Nanobody edits against an antibiotic biosynthesis monooxygenase family protein

The target was an antibiotic biosynthesis monooxygenase family protein from Gammaproteobacteria.

Target sequence: MCILEMVTFTVKMGVTEEHLQALSQDFEKALKREVPGFIRRSLVKSIANNLWIELIWWDSMKSASLALEVVTKTREFDMYCSALLDGGGNDISYFQAISTV

Starting nanobody (VHH), numbered sequentially along the chain: QVQLVESGGGVVQAGGSLRLSCAASGSTSNIFKMAWYRQAPGNVRRLVAAIFRSGSVTNYEDSVRGRFTISRDNAENTVSLQMNSLKPEDTAIYYCNVRFVDPEINGVVQSWGQGTQVTVSS

Folding the sequences together gives this model.
Amino acid sequence: MCILEMVTFTVKMGVTEEHLQALSQDFEKALKREVPGFIRRSLVKSIANNLWIELIWWDSMKSASLALEVVTKTREFDMYCSALLDGGGNDISYFQAISTV
Amino acid sequence: QVQLVESGGGVVQAGGSLRLSCAASGSTSNIFKMAWYRQAPGNVRRLVAAIFRSGSVTNYEDSVRGRFTISRDNAENTVSLQMNSLKPEDTAIYYCNVRFVDPEINGVVQSWGQGTQVTVSS
């Protein structure tokens, strides 16, 4: 059953949405390269404030756990985190997909 | 489960230099970011500089860019901050910080040092 990873963050002043999107796309390439259980990813922004969320679907919690260990060793992760306020990434939550609408 | 020991703070004249050092011990194999923060009286703690695992990806607060240099030694799990051309505005408590992956909770955790005072007199 699919697992949803949710990571919330804010972006450093001066980082454009275009630049962040490019960093996020490079990060997705690293996920695909390094972790076989990757399904898909969405980057979303709050309508009300400057909060951003990475939503990552995994085929299992085992894959999600492996991703955390492996992807943090990539340059793409380093570059992405360097654009986030305080280096981002502290608020990671995992959810089991029960149903989709 | 990561302990941090800071050193190198002190009192220095404006224009002088100091080198801060921080050694991490404990469960250090998954540290991916090491950083220095500072807190001046009446202000919030703010990032000064950060360095990521590769050693080539760094962040600097604008006010210190070109004057401060962050470096890390992954073999010794040590982060250093070389502070040159110090100004009275650099007076603060400097805190070492690390972020690491904790596989037991499937999460990112951080640890803080106790802080070291840097005082720059005019």

All structures and binding effects described here were predicted by computation, and none was measured in a laboratory.

The first variant combined F32M in CDR1 with V57R in CDR2, and its predicted affinity was much lower than that of the starting parent sequence. Binder Phe32 had rested against target Thr72 and Phe77, and binder Val57 against target Asp78 and Met79. The variant could not be placed reliably on the target, so its contacts were unknown. Losing an aromatic ring or putting a long, charged side chain in place of a small nonpolar one could each have disturbed the fit.

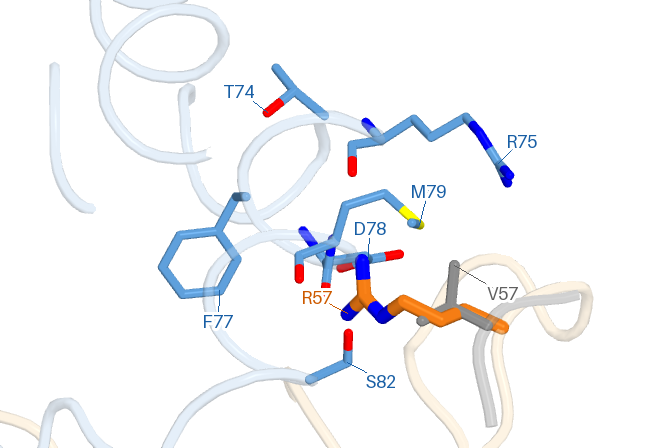
V57R overlaid on the parent pose near target Arg75, Asp78 and Met79, with the old side chain gray, the new one orange and target residues blue. Here and below, any dashes link polar atoms that lie close in one sampled model; the text follows the consensus of the predictions, so the two can differ.

F52W, in CDR2, was predicted to diminish binding. Binder Phe52 had lain against target helix residues Asp78, Cys81 and Ser82. With tryptophan the nanobody adopted a different pose, and the ring met target Thr72, Phe77, Gly88 and Gly89 instead. In this sequence background, the larger ring apparently favored another arrangement over the original one.

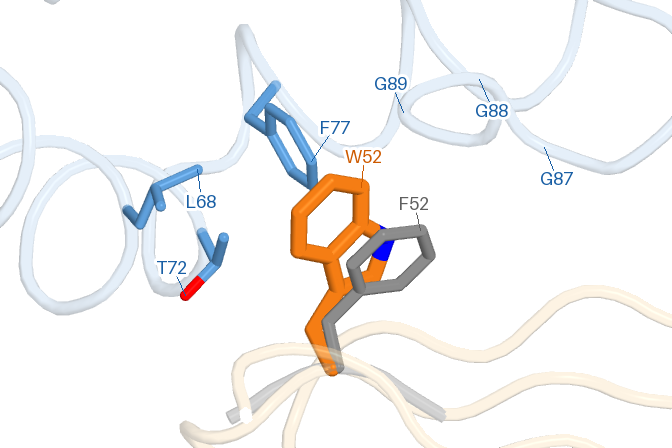
F52W near target Thr72, Phe77, Gly88 and Gly89, with the old binder overlaid on the new pose.

Pairing S54K in CDR2 with Q110F in CDR3 made the nanobody far less likely to bind, by the model. Binder Ser54 had hydrogen-bonded to target Asp78 through both backbone and side chain, while binder Gln110 only grazed target Asn90. No dependable pose emerged. A lysine near an aspartate might look attractive, but there was no evidence that they paired, and neither edit could be singled out.

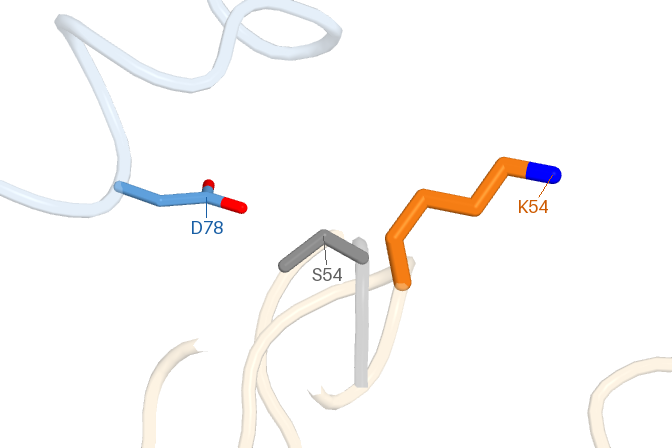
S54K beside target Asp78, with the variant overlaid on the parent pose.

With V57P, predicted affinity was lower. Proline kept the contact with target Asp78 but exchanged Met79 for Ser82. Binder Ser56 also lost its hydrogen bond to target Arg75, and binder Asn59 its packing against target Ser82. Proline restricts the backbone, which may have pulled these CDR2 neighbors out of position.

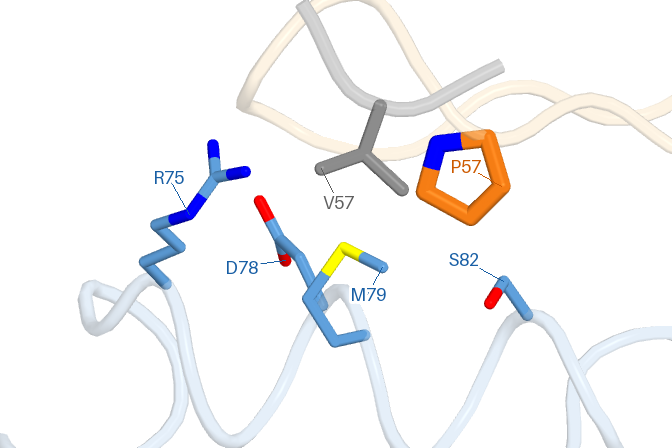
V57P among target Arg75, Asp78, Met79 and Ser82.

The CDR2 edit R53K was predicted to diminish binding. Binder Arg53 had leaned on target Lys73, whereas lysine formed a salt bridge with target Glu69 in a shifted pose. Binder Lys33 and Leu47 gained contacts along the target loop from Asp86 to Asn90, but binder Phe32 left target Phe77 and binder Phe52 left target Asp78 and Ser82. The gains seemingly did not repay the lost aromatic packing.

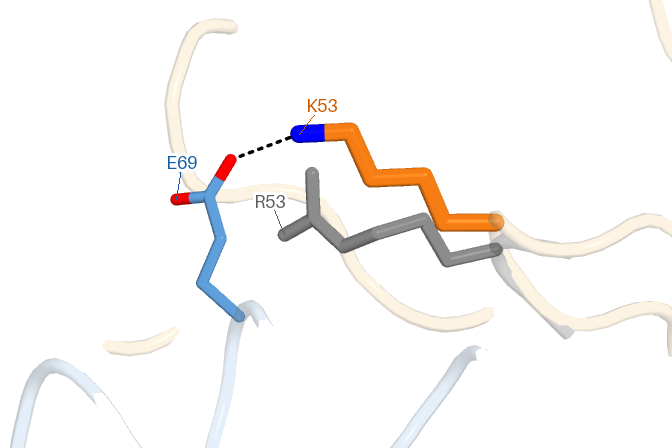
R53K and target Glu69, with the old binder overlaid on the new pose.

A variant with R99L and G107I, both in CDR3, was less likely to bind, by the model. Binder Arg99 had hydrogen-bonded to target Asn90 and the backbone of Asp86 and Gly88. Leucine, whose side chain cannot make such bonds, simply rested against target Gly89 and Asn90. Binder Gly107 had brushed target Leu68, and isoleucine found no consistent partner. The lost polar bonds were a plausible cause, though the edits were not separated.

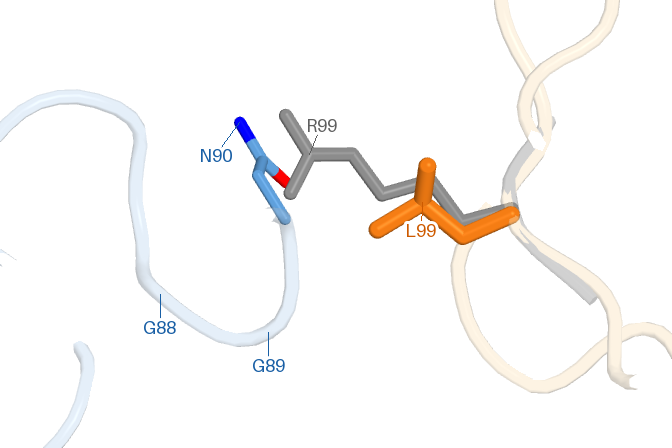
R99L near target Gly88, Gly89 and Asn90, with the old binder overlaid on the new pose.

V57L lowered predicted affinity. Leucine touched the same target residues as valine, Asp78 and Met79, and CDR3 gained some packing. However, binder Ser54 lost its backbone hydrogen bond to target Asp78, and binder Asn59 and Val101 lost packing against target Ser82 and Thr72, respectively. The longer side chain may have nudged the interface out of alignment.

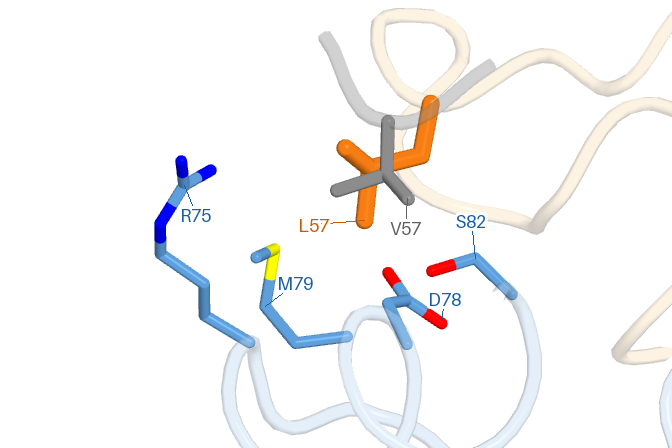
V57L among target Arg75, Asp78, Met79 and Ser82.

S54H was predicted to boost binding, and this variant became the parent sequence. Histidine preserved serine's backbone and side-chain hydrogen bonds to target Asp78 and added packing against target Thr74 and Arg75. The backbone of binder Arg53 now bonded to Asp78 too. The imidazole ring probably helped by covering more surface while still serving as a hydrogen-bond partner.

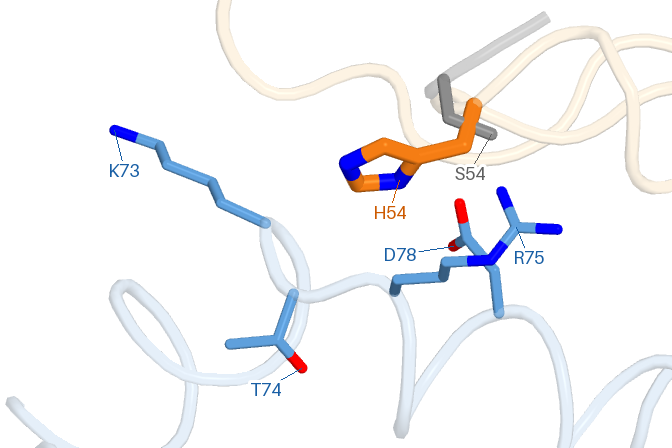
S54H beside target Lys73, Thr74, Arg75 and Asp78.

After V101L in CDR3, predicted affinity was much lower than for the new parent sequence. Binder Val101 had sat against target Leu68 and Thr72, while leucine met Leu68 and Glu69. Target Asp86 also lost a hydrogen bond from binder framework residue Tyr37 and a salt bridge from binder Arg99. A change of shape against the helix thus appeared to unsettle contacts at the loop.

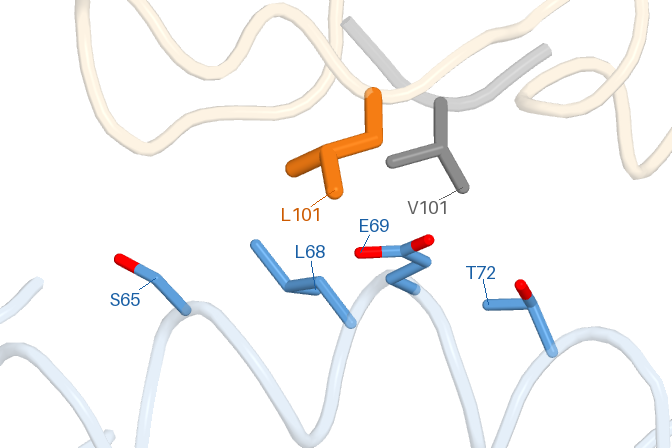
V101L facing target Ser65, Leu68, Glu69 and Thr72.

The CDR3 edit V108M made the nanobody more likely to bind, by the model, and was carried forward with S54H. In the parent sequence, binder Val108 only skimmed target Asn90 and Ile92. Methionine reached target Leu68, Phe77 and Ile92. Its long, flexible side chain likely filled this hydrophobic patch well enough to outweigh the loss of binder Phe32's contact with target Thr72 and binder Arg99's salt bridge to target Asp86.

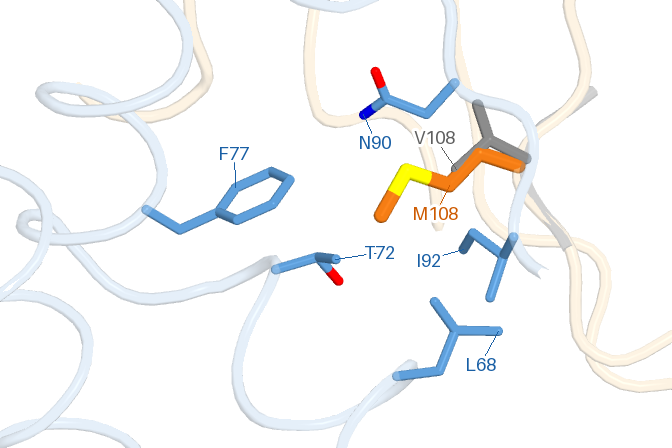
V108M among target Leu68, Thr72, Phe77, Asn90 and Ile92.

K33Q, in CDR1, left predicted affinity essentially unchanged and was not kept. Binder Lys33 had hydrogen-bonded to the backbone of target Asp86, whereas glutamine made only glancing contact with Asp86 and Gly87. Binder Arg99 picked up a bond to the Asp86 backbone, which may have compensated.

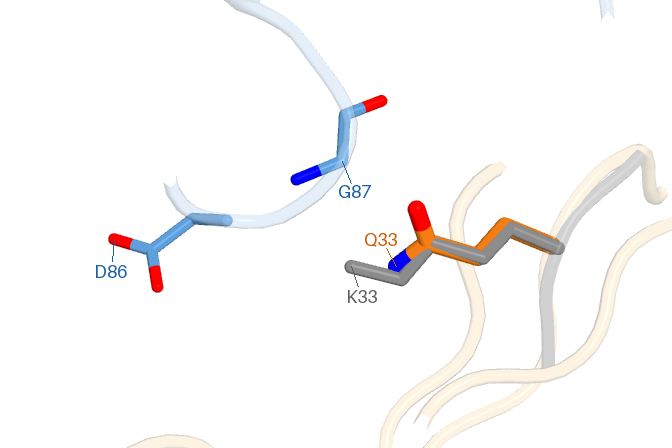
K33Q next to target Asp86 and Gly87.

Together, F52N and G107D were predicted to diminish binding sharply. Binder Phe52 had covered target Asp78, Cys81 and Ser82, and binder Gly107 had lain just within reach of target Leu68. The variant settled into no trustworthy pose. Removing the aromatic ring and placing a charge near a hydrophobic residue were both possible causes.

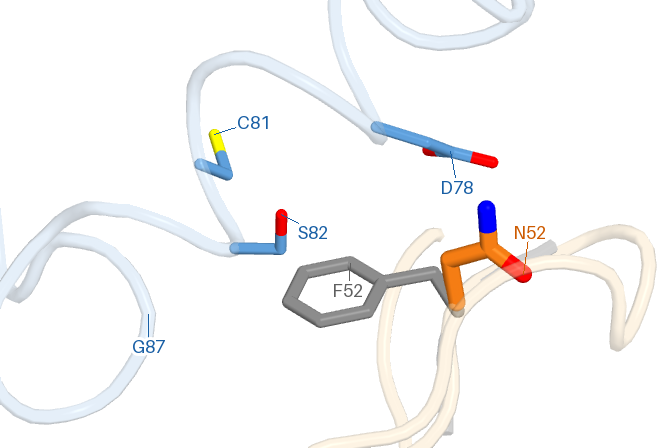
F52N overlaid on the parent pose near target Asp78, Cys81, Ser82 and Gly87.

Predicted affinity was far lower for H54N with G107I. Asparagine made only faint contact with target Arg75 and Asp78, giving up histidine's packing and hydrogen bonds, and binder Arg53 lost its backbone bond to Asp78. Binder Ile107, like the glycine before it, hardly met target Leu68. The looser network around Asp78 offered an explanation, although G107I could have contributed.

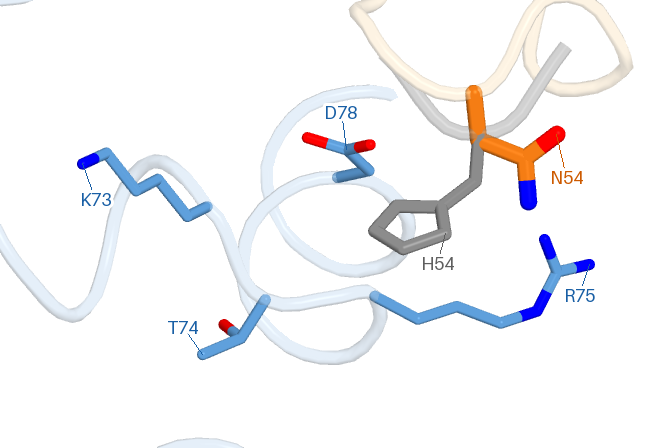
H54N beside target Lys73, Thr74, Arg75 and Asp78.

The variant with S56D in CDR2 and N106V in CDR3 was about as likely to bind as the parent sequence, by the model, and neither edit was retained. Binder Asp56 turned a hydrogen bond with target Arg75 into a salt bridge. Binder Val106 stayed against target Met61 and Tyr94 but replaced asparagine's hydrogen bond to Ser65 with packing. The edits may each have been neutral, or may have canceled out.

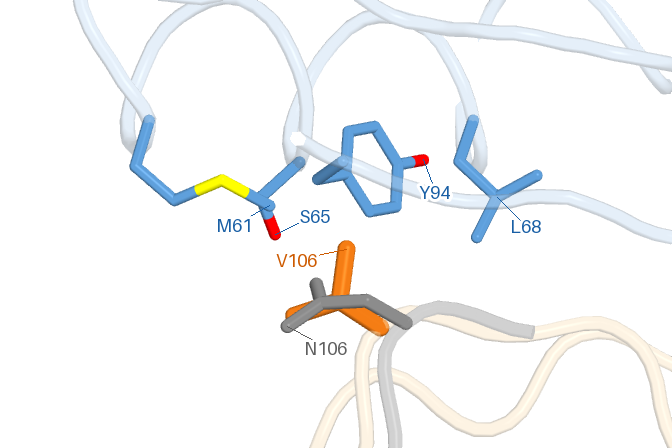
N106V among target Met61, Ser65, Leu68 and Tyr94.

N106L alone was predicted to have little effect on binding, so the parent sequence stood. Leucine lay against target Ser65 and Tyr94, without asparagine's Ser65 hydrogen bond or Met61 contact, while binder Arg99 gained a bond to the backbone of target Gly89. This suggested that the bond to Ser65 was dispensable.

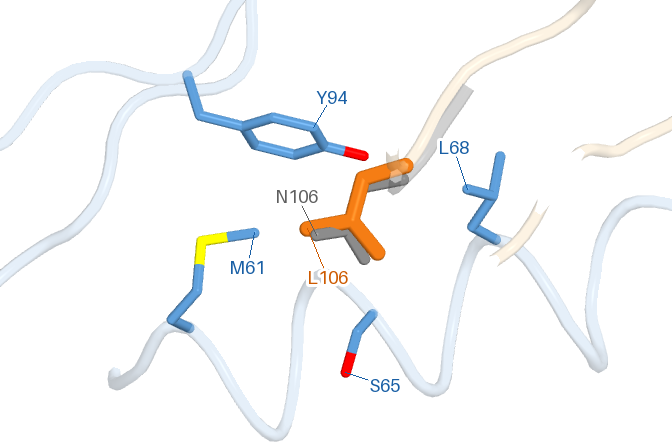
N106L among target Met61, Ser65, Leu68 and Tyr94.

With K33R and F52W together, predicted affinity was higher, and both edits entered the parent sequence. Binder Arg33 formed a salt bridge with target Asp86 in place of lysine's bond to its backbone. Binder Trp52 kept phenylalanine's contacts with target Asp78, Cys81 and Ser82 and extended to Phe77 and Gly87. Binder Phe32 and Arg53 gained contacts with target Thr72, though binder Asn59 lost its bond to target Lys12. Since F52W alone had fared worse in the starting sequence, its fit here probably depended on Arg33, the earlier His54 and Met108, or some combination.

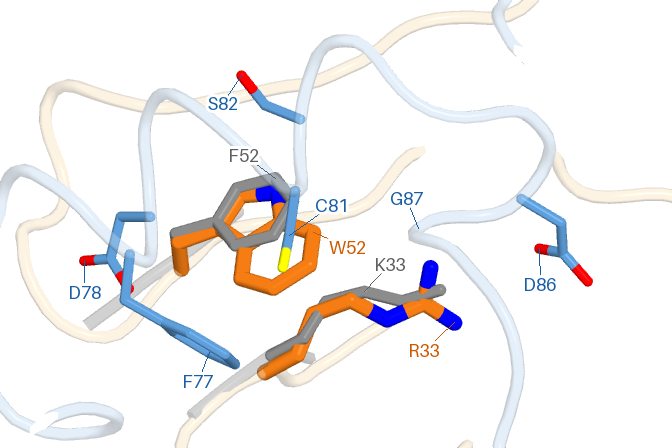
F52W and K33R near target Phe77, Asp78, Cys81, Ser82, Asp86 and Gly87.

M108F gave about the same predicted affinity and was set aside. Phenylalanine retained methionine's contacts with target Leu68, Phe77 and Ile92 and added Thr72 and Asn90. Binder Arg99 traded its salt bridge with target Asp86 for more hydrogen bonds along that loop. The patch seemed to accept either large hydrophobic side chain.

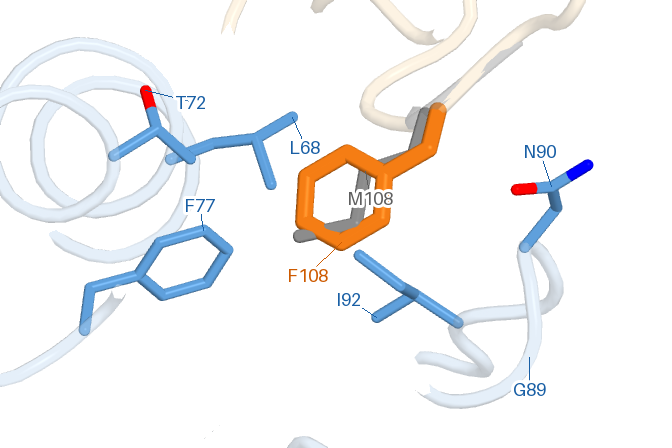
M108F among target Leu68, Thr72, Phe77, Asn90 and Ile92.

Combining N59F in CDR2 with V101I made binding much less likely, by the model. Binder Asn59 had touched target Ser82 and hydrogen-bonded to its backbone, whereas phenylalanine lay against target Lys12. Binder Ile101 kept target Leu68 and Thr72 but lost the Glu69 contact that valine made in this parent sequence. Binder Arg33's salt bridge with target Asp86 gave way to a backbone hydrogen bond. Added bulk at either position could have been responsible.

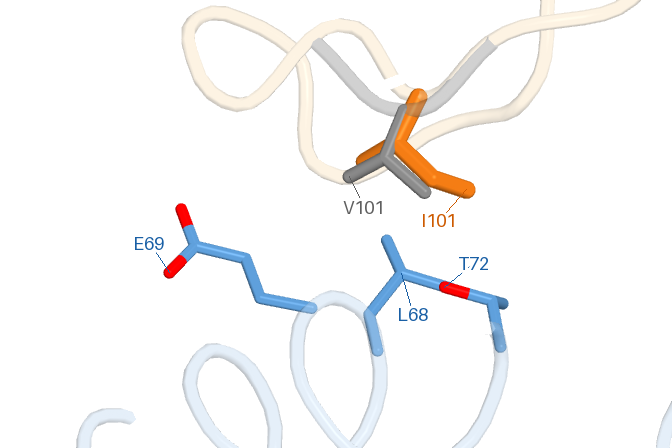
V101I facing target Leu68, Glu69 and Thr72.

N106T was predicted neither to boost nor to diminish binding appreciably, and was not adopted. Threonine touched target Met61, Ser65 and Tyr94 without asparagine's hydrogen bond to Ser65, again pointing to a tolerant position.

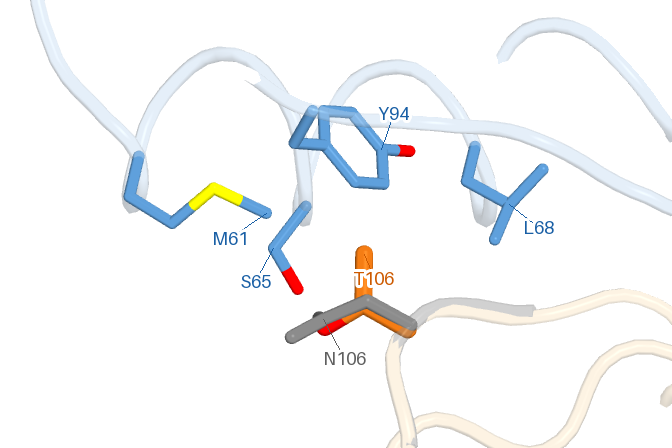
N106T among target Met61, Ser65, Leu68 and Tyr94.

The best design overall carried K33R, F52W, S54H and V108M. Its predicted affinity was much higher than that of the starting nanobody, and its interface was modelled with confidence.

Final sequence: QVQLVESGGGVVQAGGSLRLSCAASGSTSNIFRMAWYRQAPGNVRRLVAAIWRHGSVTNYEDSVRGRFTISRDNAENTVSLQMNSLKPEDTAIYYCNVRFVDPEINGMVQSWGQGTQVTVSS

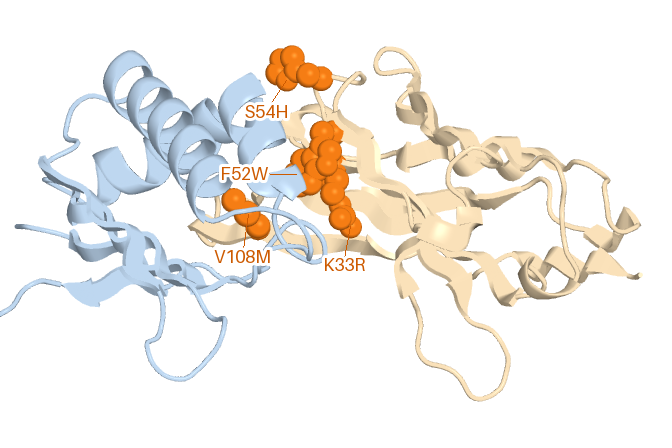
The whole final complex, with the target pale blue, the binder pale orange and the side chains that differ from the start as orange spheres.

The predictions favored a binder that held three neighboring parts of this target. Around target Asp78, they favored an aromatic ring at binder position 52 and a histidine at 54 that both packed and hydrogen-bonded, supported by binder Arg53, Val57 and Asn59. Tryptophan at 52 was favored only in the company of the other retained edits. At the target loop beginning with Asp86, the preferred design offered positive charges and hydrogen-bond donors through binder Arg33, Tyr37 and Arg99. The hydrophobic patch of target Leu68, Phe77 and Ile92 suited methionine or phenylalanine at binder position 108, with binder Phe32 and a compact Val101 alongside. Binder position 106 accepted several side chains without gain.

The predictions argued against leucine or proline at binder position 57, lysine at 53 and leucine at 101. Variants that removed the ring at 32, 52 or 54, or replaced Asn59, Arg99 or Gly107, also had lower predicted affinity, although that evidence came only from paired edits.